# Mutating a nanobody against YgiN

The nanobody covers a largely helical surface of YgiN, a putative quinol monooxygenase from Pseudomonadota. Hydrophobic and charged side chains mingle along this patch, which extends onto neighboring strand and loop residues.

Target sequence: MIHVVAIITTEAGKRAEVLEAFAKIVPLVHAESGCIEYQPVTDADGAGSNQTPLGPDTFIVAEKWASMDELKAHSASDHMAEYARTVKGLIAGRKVHILN

Starting nanobody: EVQLLESGGGEVQPGGSLRLSCAASGFTSRLPNMSWYRQAPGKQREWVSVIDDDGLILYAESVKGRFTISRDNAKNTLYLQMSSLRAEDTAVYYCAKLYLNDRGRLRTYWGQGTLVTVKP

Predicted structure:
């Protein structure tokens, strides 16, 4: 079981545009071999003072993959390449934590 | 407020068929996909099928050839036609929709689920 936390920061004001592009590839990722979870998330409402906000220009993708080889295949997929091209210039930063 | 309501679950014999429905309401922006998931007792929720606006349809390998997803956009309703049902198909079935609200927040919305039981 490979856990991934991908923290994506967009250019100011661009998160909605990036999330629309991202949402188009989510079903393709779900159909990939070894995809157990692939979930884009943003700040929850009602969490109160316990929450460290992501802010309006950041979202997280929570992922679970059955193996490292399948995660690597995901990263090399045509739909991930198309997504990357679509959002080129809209991403300010990306931090990826690959965990087990 | 956004709502997803599944229906059509029930008890069926092995080899039987059921048609599940998911009525969606309250969505103010459009995203391209709706999905079916299921959760058997003691197991993780698993993806079953997806349909998007462009007509892309995908199935989990375990249901391919037996289940058919479809959508009626006029009724804002998602369907799952299940046939050749097996004991391992026993689960609570959920529909899900990825929704970007007018505040720019992305959420996955889940229905309450409908139980499908395939009897021995």
């Amino acid at each position: 079981m490979i856990h991934v936390v991908a923290i994506i920061t967009t250019e100011a004001g661009k998160r909605a545009e990036v999330l629309e592009a991202f949402a188009k590839i989510v079903p393709l990722v779900h159909a990939e071999s070894g995809c157990i979870e692939y979930q884009p998330v943003t700040d929850a409402d009602g969490a109160g003072s316990n929450q460290t906000p992501l802010g309006p220009d950041t979202f997280i993708v929570a992922e679970k993959w059955a193996s490292m080889d399948e995660l690597k295949a995901h990263s090399a997929s045509d739909h991930m390449a198309e997504y990357a091209r679509t959002v080129k210039g809209l991403i300010a930063g990306r931090k990826v934590h690959i965990l087990n | 407020e956004v709502q997803l309501l599944e229906s059509g679950g029930g008890e069926v014999q092995p080899g039987g068929s059921l048609r599940l429905s998911c009525a969606a309401s309250g969505f103010t922006s459009r995203l391209p996909n709706m999905s079916w998931y299921r959760q058997a007792p003691g197991k993780q929720r698993e993806w079953v099928s997806v349909i998007d606006d462009d007509g892309l349809i995908l199935y989990a390998e375990s249901v391919k050839g037996r289940f058919t997803i479809s959508r009626d956009n006029a009724k804002n309703t998602l369907y799952l036609q299940m046939s050749s049902l097996r004991a391992e198909d026993t689960a609570v079935y959920y529909c899900a929709k990825l929704y970007l609200n007018d505040r720019g927040r992305l959420r996955t919305y889940w229905g309450q689920g409908t139980l499908v039981t395939v009897k021995p």

All structures and binding effects here are computed, and none is measured. Numbering is sequential along each chain, without an antibody scheme. Mutations are always in the nanobody, and target residues are identified as such.

Initially, the nanobody's CDR3 loop spans target R15 to V26 and reaches target P40 to D45. CDR1 meets target A23, while CDR2 and the framework cover target P27 to A31. Each mutant is built from the baseline, the best design so far, and its mutations carry forward only if it outperforms that baseline.

## L56->F, G104->W, L106->H

Q: Do L56->F, G104->W and L106->H hurt or help binding?

A: They are predicted to hurt. In the baseline, L56 touches target L28, G104's backbone hydrogen-bonds to target R15, and L106 rests on target L19 and P40. The mutant cannot be placed reliably, so crowding by the new rings is only a possible cause.

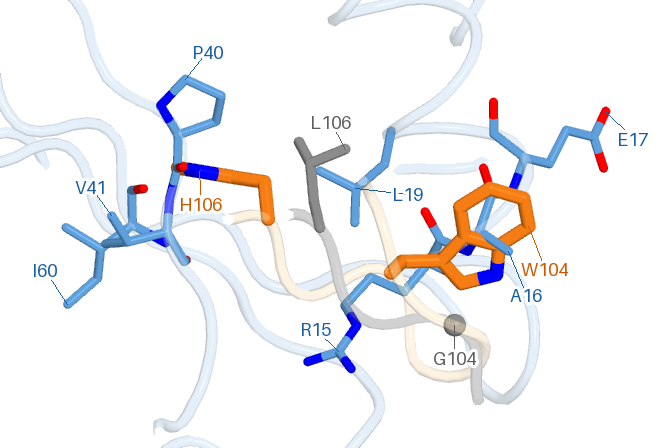
G104->W and L106->H, overlaid on the baseline pose near target R15, L19 and P40, with old side chains gray, new ones orange and target residues blue. These views use one predicted model apiece and draw its polar contacts as dashes; the description keeps to bonds found in a majority of the models.

## L58->K, L100->V, R103->A

Q: Do L58->K, L100->V and R103->A undermine what the baseline does well?

A: No, predicted binding keeps pace, and the baseline stays. In CDR2, K58 retains target L28 but loses target A31. In CDR3, valine reaches target A16, L19 and E20 as leucine does, and A103 gives up only a glancing contact with target D45.

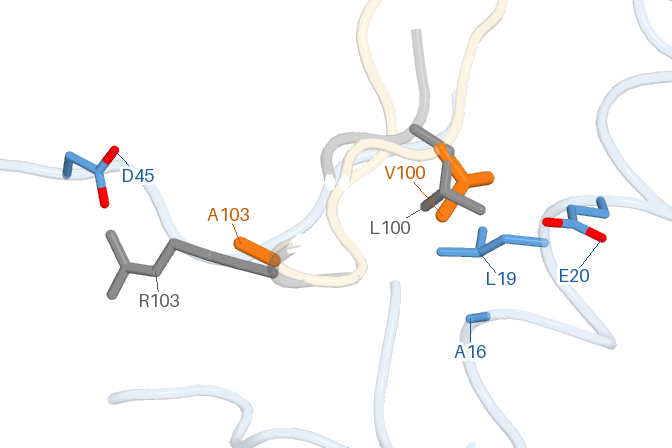
L100->V and R103->A beside target A16, L19, E20 and D45.

## V50->M, R103->Y, R105->H

Q: Would V50->M, R103->Y and R105->H loosen the nanobody's grip?

A: Yes, computed binding weakens. The mutations alter V50, which sits against target P27, and both arginines near target D45. Histidine, usually uncharged, would poorly replace R105's salt bridge there, but without a dependable pose the cause stays open.

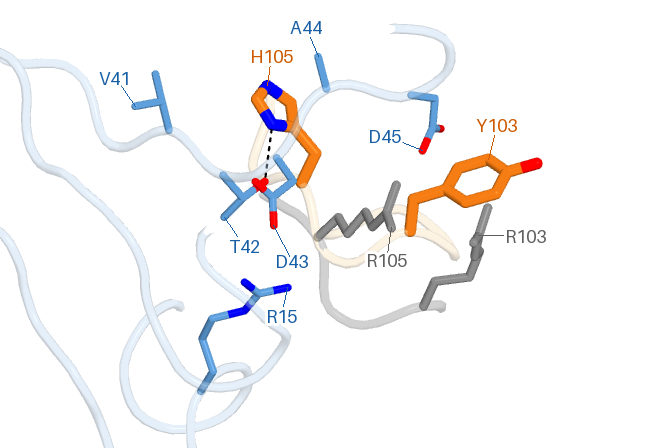
R103->Y and R105->H near target R15, T42 and D45.

## P32->A, L98->Q, L100->N

Q: Do P32->A, L98->Q and L100->N help or hurt?

A: They hurt predicted binding. P32 has no steady contact, whereas L98 covers target A23 and V26, and L100 covers target A16, L19 and E20. Polar amides probably suit this largely nonpolar stretch poorly, though the mutant's placement is uncertain.

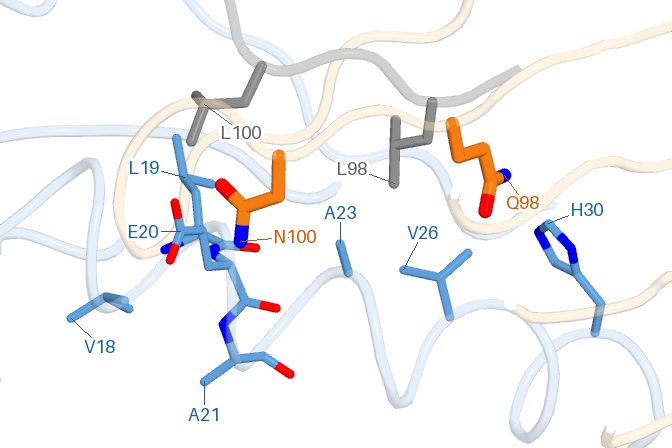
L98->Q and L100->N, overlaid on the baseline pose near target L19, E20, A23 and V26.

## L98->Y, N101->D, G104->A

Q: Do L98->Y, N101->D and G104->A undercut the baseline?

A: No, modelled binding is about level, so the baseline stands. Y98 keeps target V26 but loses target A23, A104 adds target A16, and position 101 remains off the interface. L31 also gains target E20 and A23, and R103's backbone bonds to target R15, without net benefit.

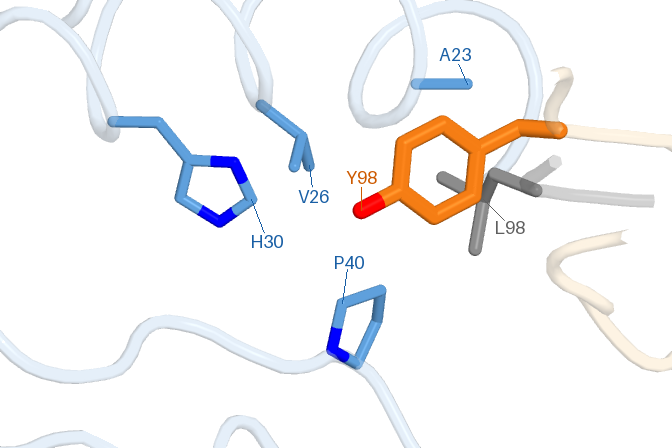
L98->Y among target A23, V26, H30 and P40.

## L31->E, L106->N, R107->H

Q: Would L31->E, L106->N and R107->H weaken the grip?

A: Yes, weaker binding is expected. L31 has no regular partner, but L106 supplies hydrophobic contact with target L19 and P40, and R107 hydrogen-bonds to target T42 and D43. Disturbing that CDR3 segment may be responsible, although no trustworthy pose emerges to show it.

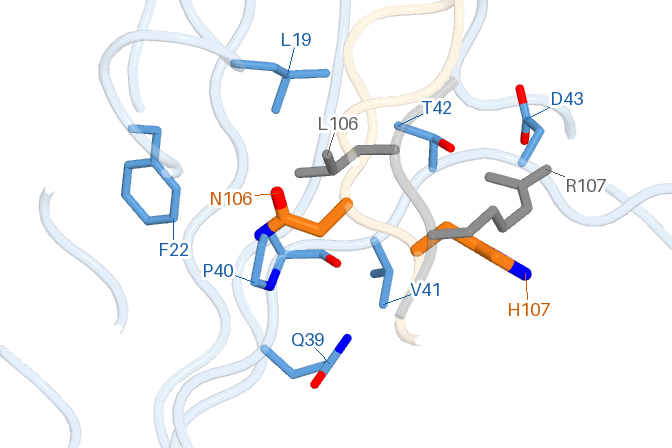
L106->N and R107->H, overlaid on the baseline pose near target L19, P40, T42 and D43.

## L58->F

Q: Does L58->F hurt or help?

A: It is predicted to hurt. Leucine lies against target L28 and A31, while the mutant finds no convincing pose. This mutation alone is responsible, perhaps because a rigid ring fits poorly there.

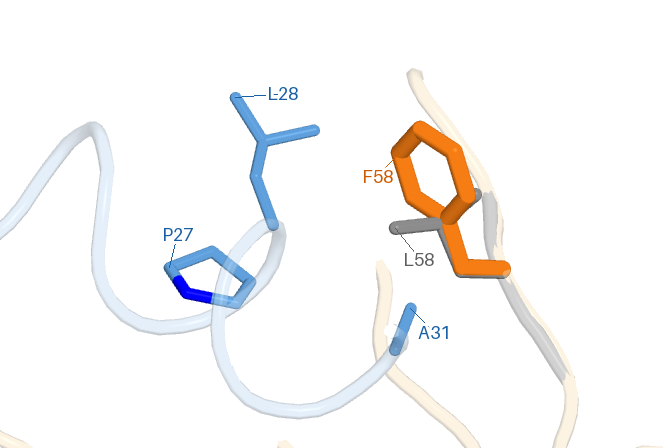
L58->F, overlaid on the baseline pose beside target P27, L28 and A31.

## L98->F, L100->V, G104->A

Q: Do L98->F, L100->V and G104->A undermine the baseline's strengths?

A: No, they build on them in the prediction, and all three enter the baseline. F98 adds target P27 to A23 and V26, V100 keeps leucine's partners, and A104 nestles against target R15 and A16. R103 gains a backbone hydrogen bond to target R15 and a salt bridge to target D45, while L58 loses target L28 and L106 loses target L19. CDR3 plausibly fits the helical surface better, but no single mutation can take the credit.

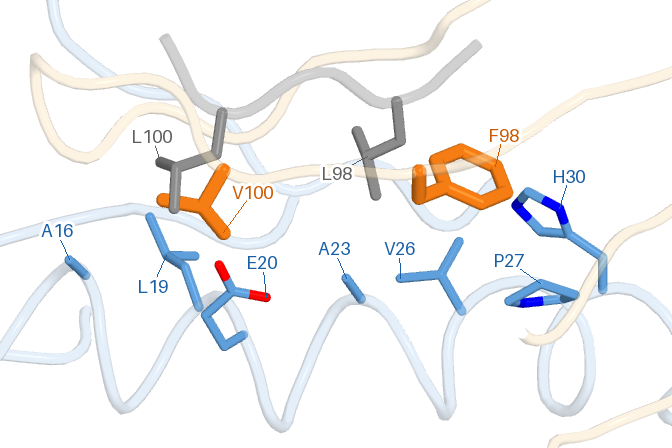
L98->F and L100->V along target A16, L19, E20, A23, V26 and P27.

## N33->L, L58->I, F98->W

Q: Would N33->L, L58->I and F98->W hurt the nanobody's hold?

A: Yes, predicted binding falls. In CDR1, L33 trades a hydrogen bond to target K24's backbone for contact with target K24 and P27. Position 58 shifts from target A31 to L28. W98 reaches target H30 but leaves target A23 and P27, suggesting that the larger ring sits differently.

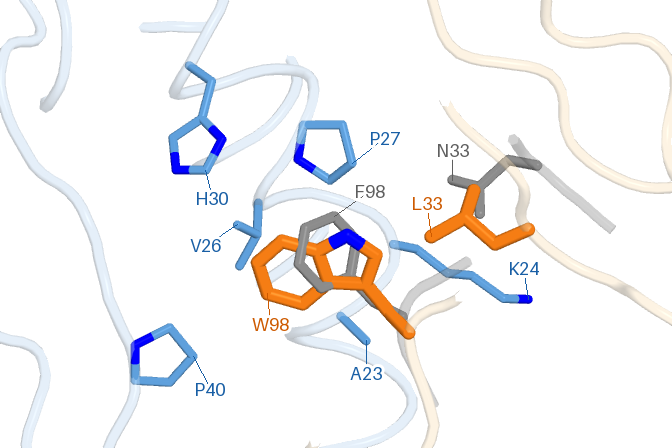
N33->L and F98->W near target A23, K24, V26, P27 and H30.

## D52->Y, L56->T, N101->D

Q: Do D52->Y, L56->T and N101->D hurt or help?

A: They help computed binding and join the baseline. In CDR2, D52 only grazes target L28, whereas Y52 lies against target K24 and hydrogen-bonds to its backbone. A ring suits lysine's hydrocarbon stem, and T56 and D101 make no lasting contact, so tyrosine is the likely but unproven contributor. Nearby, N33's bond moves to target A23, F98 leaves that residue, and L58 swaps target A31 for L28.

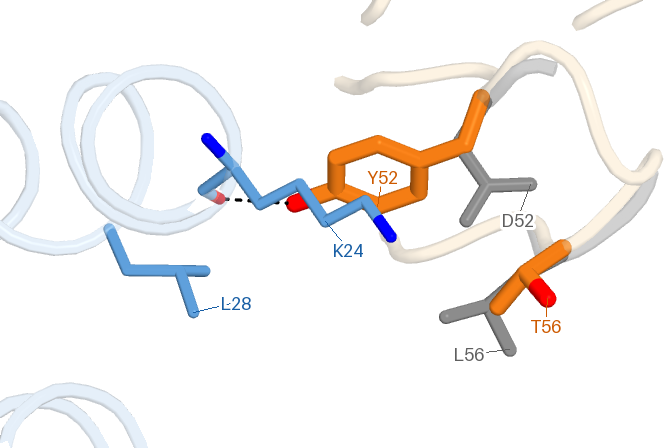
D52->Y and L56->T near target K24 and L28, with the earlier nanobody overlaid on the mutant's pose.

## Y52->D, V100->Y, L106->V

Q: Do Y52->D, V100->Y and L106->V undermine the baseline?

A: Yes, predicted binding is far worse. The mutant removes the ring beside target K24, adds bulk at target A16, L19 and E20, and shortens the side chain reaching target L19, A23 and P40. Any of these could matter, and its pose is unresolved.

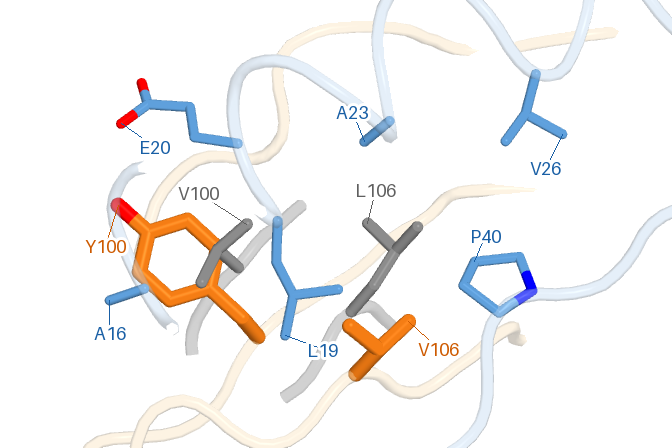
V100->Y and L106->V near target A16, L19, E20, A23 and P40.

## N33->I

Q: Would N33->I loosen the grip?

A: No, it is predicted to tighten it, and I33 joins the baseline. Asparagine's hydrogen bond to target A23's backbone gives way to nonpolar contact with target A23 and K24. Here, covering an alanine and a lysine stem seems worth more than a bond that competes with water.

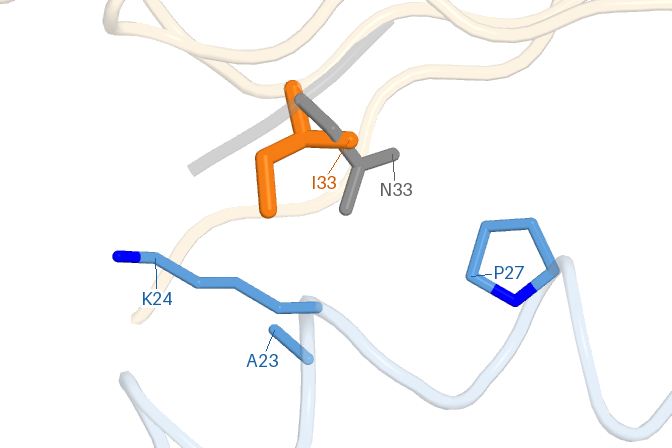
N33->I beside target A23, K24 and P27.

## L58->W, R103->E, R105->M

Q: Do L58->W, R103->E and R105->M help or hurt?

A: They hurt modelled binding badly. W58 still meets target L28 and M105 touches target T42, but both salt bridges to target D45 vanish, as does position 103's bond to target R15. F98 also loses target V26, and L106 loses target A23. Replacing positive charge with negative near an aspartate probably contributes.

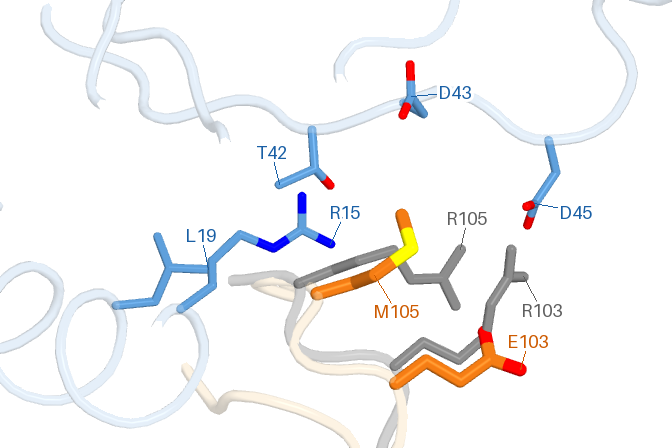
R103->E and R105->M near target R15, T42 and D45.

## R30->S, L58->K, R103->A

Q: Do R30->S, L58->K and R103->A erode what the baseline does well?

A: Yes, binding is expected to weaken. Position 30 stays off the interface, and K58 retains target L28. A103 keeps the backbone bond to target R15 but loses the salt bridge to target D45. That is the visible loss, though it need not be the cause.

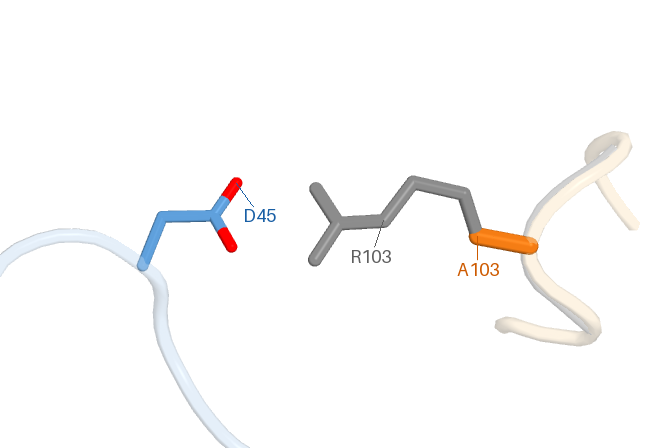
R103->A near target D45.

## F98->Y, R103->S, L106->V

Q: Would F98->Y, R103->S and L106->V weaken the hold?

A: Yes, predicted binding drops sharply. Y98 loses target P27 and only skims target V26 and H30. S103 loses the bonds to target R15 and D45, and V106 retains only target P40. A new hydrogen bond from T108 to target Q39 apparently cannot offset this broad retreat of CDR3.

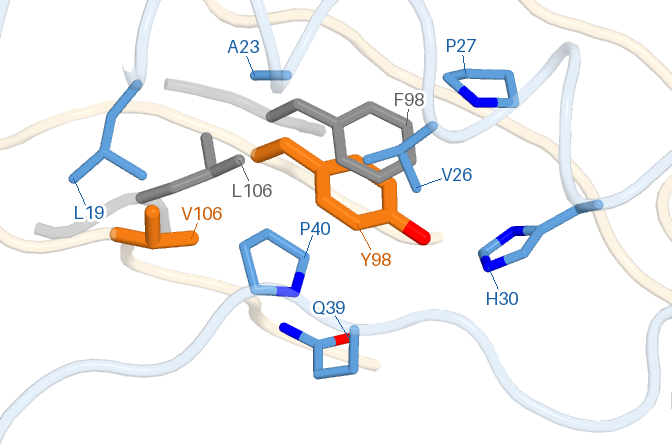
F98->Y and L106->V near target L19, A23, V26, P27 and P40.

## R30->S, I33->H, R103->A

Q: Do R30->S, I33->H and R103->A hurt or help?

A: They hurt computed binding severely. H33 touches target A23 and bonds to its backbone but loses target K24, while A103 again loses target D45. The same mutations at 30 and 103 cost less alongside L58->K, which suggests histidine is a poor substitute for I33.

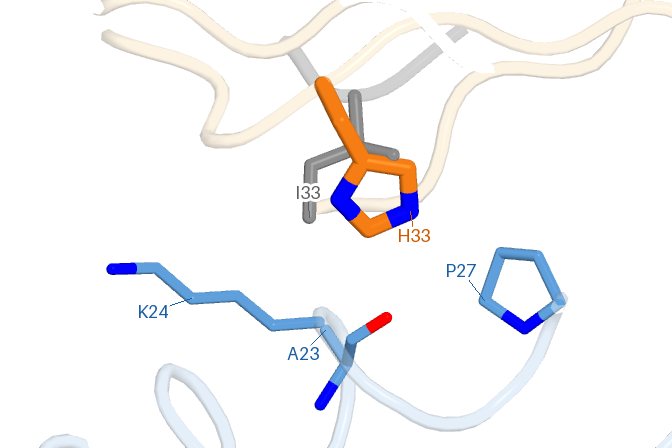
I33->H beside target A23, K24 and P27.

## V100->I

Q: Does V100->I undermine the baseline?

A: Yes, predicted binding declines. Both side chains touch target A16, L19 and E20, so the contacts do not explain it. There may be little room for an extra carbon in this baseline.

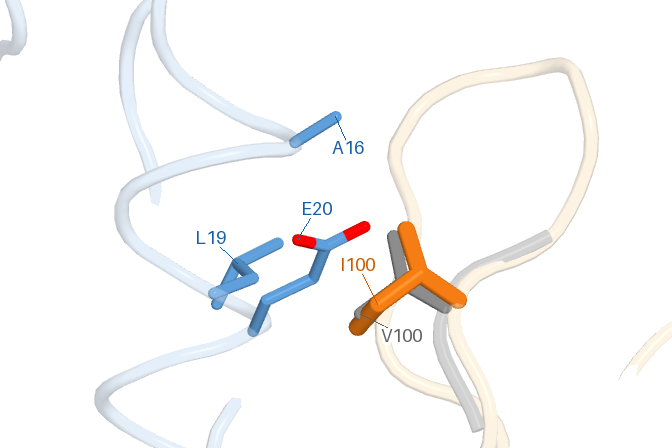
V100->I beside target A16, L19 and E20.

## V100->F

Q: Would V100->F hurt the grip?

A: Yes, it is predicted to weaken it greatly. The ring keeps valine's partners, but R103 and A104 lose their backbone bonds to target R15, and I33 loses target A23. Its bulk probably displaces CDR3, and new contacts from L31, F98 and R105 do not compensate.

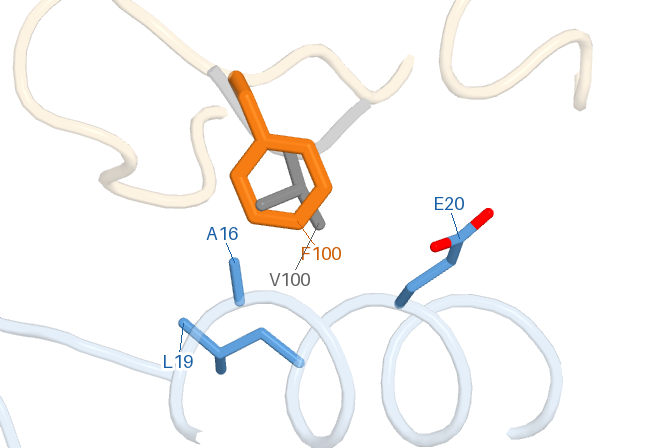
V100->F beside target A16, L19 and E20.

## R103->N

Q: Does R103->N hurt or help?

A: Neither, according to the prediction, so the baseline keeps arginine. N103 preserves the backbone bond to target R15 without the salt bridge to target D45. That bridge seems dispensable, perhaps because R105 also pairs with the aspartate.

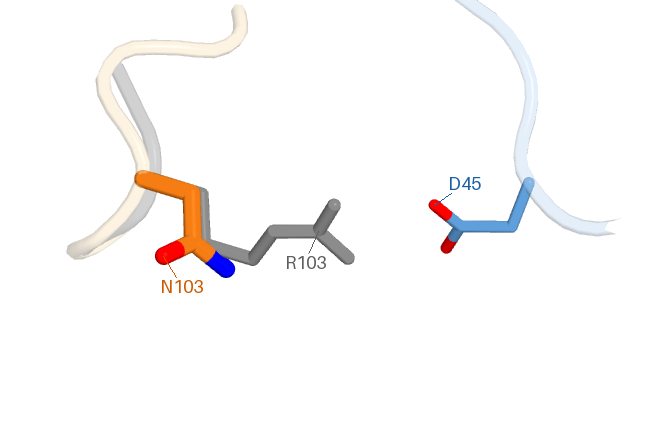
R103->N near target D45.

## The resulting nanobody

The best design combines N33->I, D52->Y, L56->T, L98->F, L100->V, N101->D and G104->A. It is predicted to bind far better than the starting nanobody, with a confidently modelled interface.

Final sequence: EVQLLESGGGEVQPGGSLRLSCAASGFTSRLPIMSWYRQAPGKQREWVSVIYDDGTILYAESVKGRFTISRDNAKNTLYLQMSSLRAEDTAVYYCAKFYVDDRARLRTYWGQGTLVTVKP

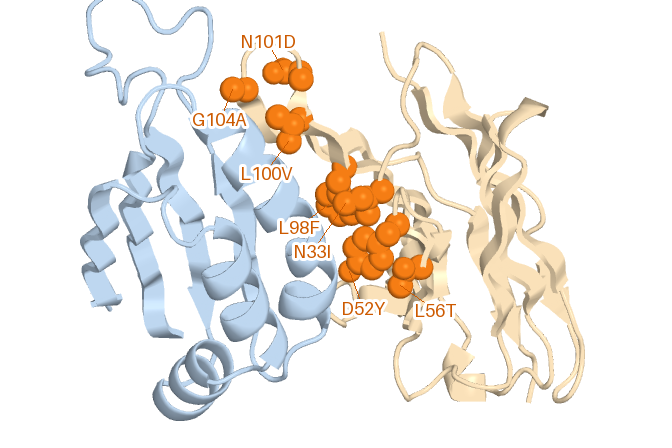
The whole final complex, with the target pale blue, the nanobody pale orange and side chains that differ from the start as orange spheres.

## What YgiN wants from a binder

The predictions favor closely sized hydrophobic side chains along the helical surface. Single mutations support isoleucine at 33 against target A23 and K24, compact valine at 100 against target A16, L19 and E20, and leucine over phenylalanine at 58 beside target L28.

Grouped mutations less directly favor tyrosine at 52 on target K24, phenylalanine at 98 on target V26 and P27, alanine at 104 by target R15 and A16, and leucine at 106 across target L19, A23 and P40. The nanobody's Y37, Q44, W47 and V50 complete the interface around target P27, H30, A31 and I36.

At the polar edge, the models favor backbone hydrogen bonds from positions 103 and 104 to target R15, plus a positive side chain such as R105 near target D45. Position 103 accepts arginine or asparagine.

The predictions argue against enlarging V100 and, more tentatively, against histidine at 33, tryptophan at 98, shorter or polar side chains at 106, and negative charge near target D45.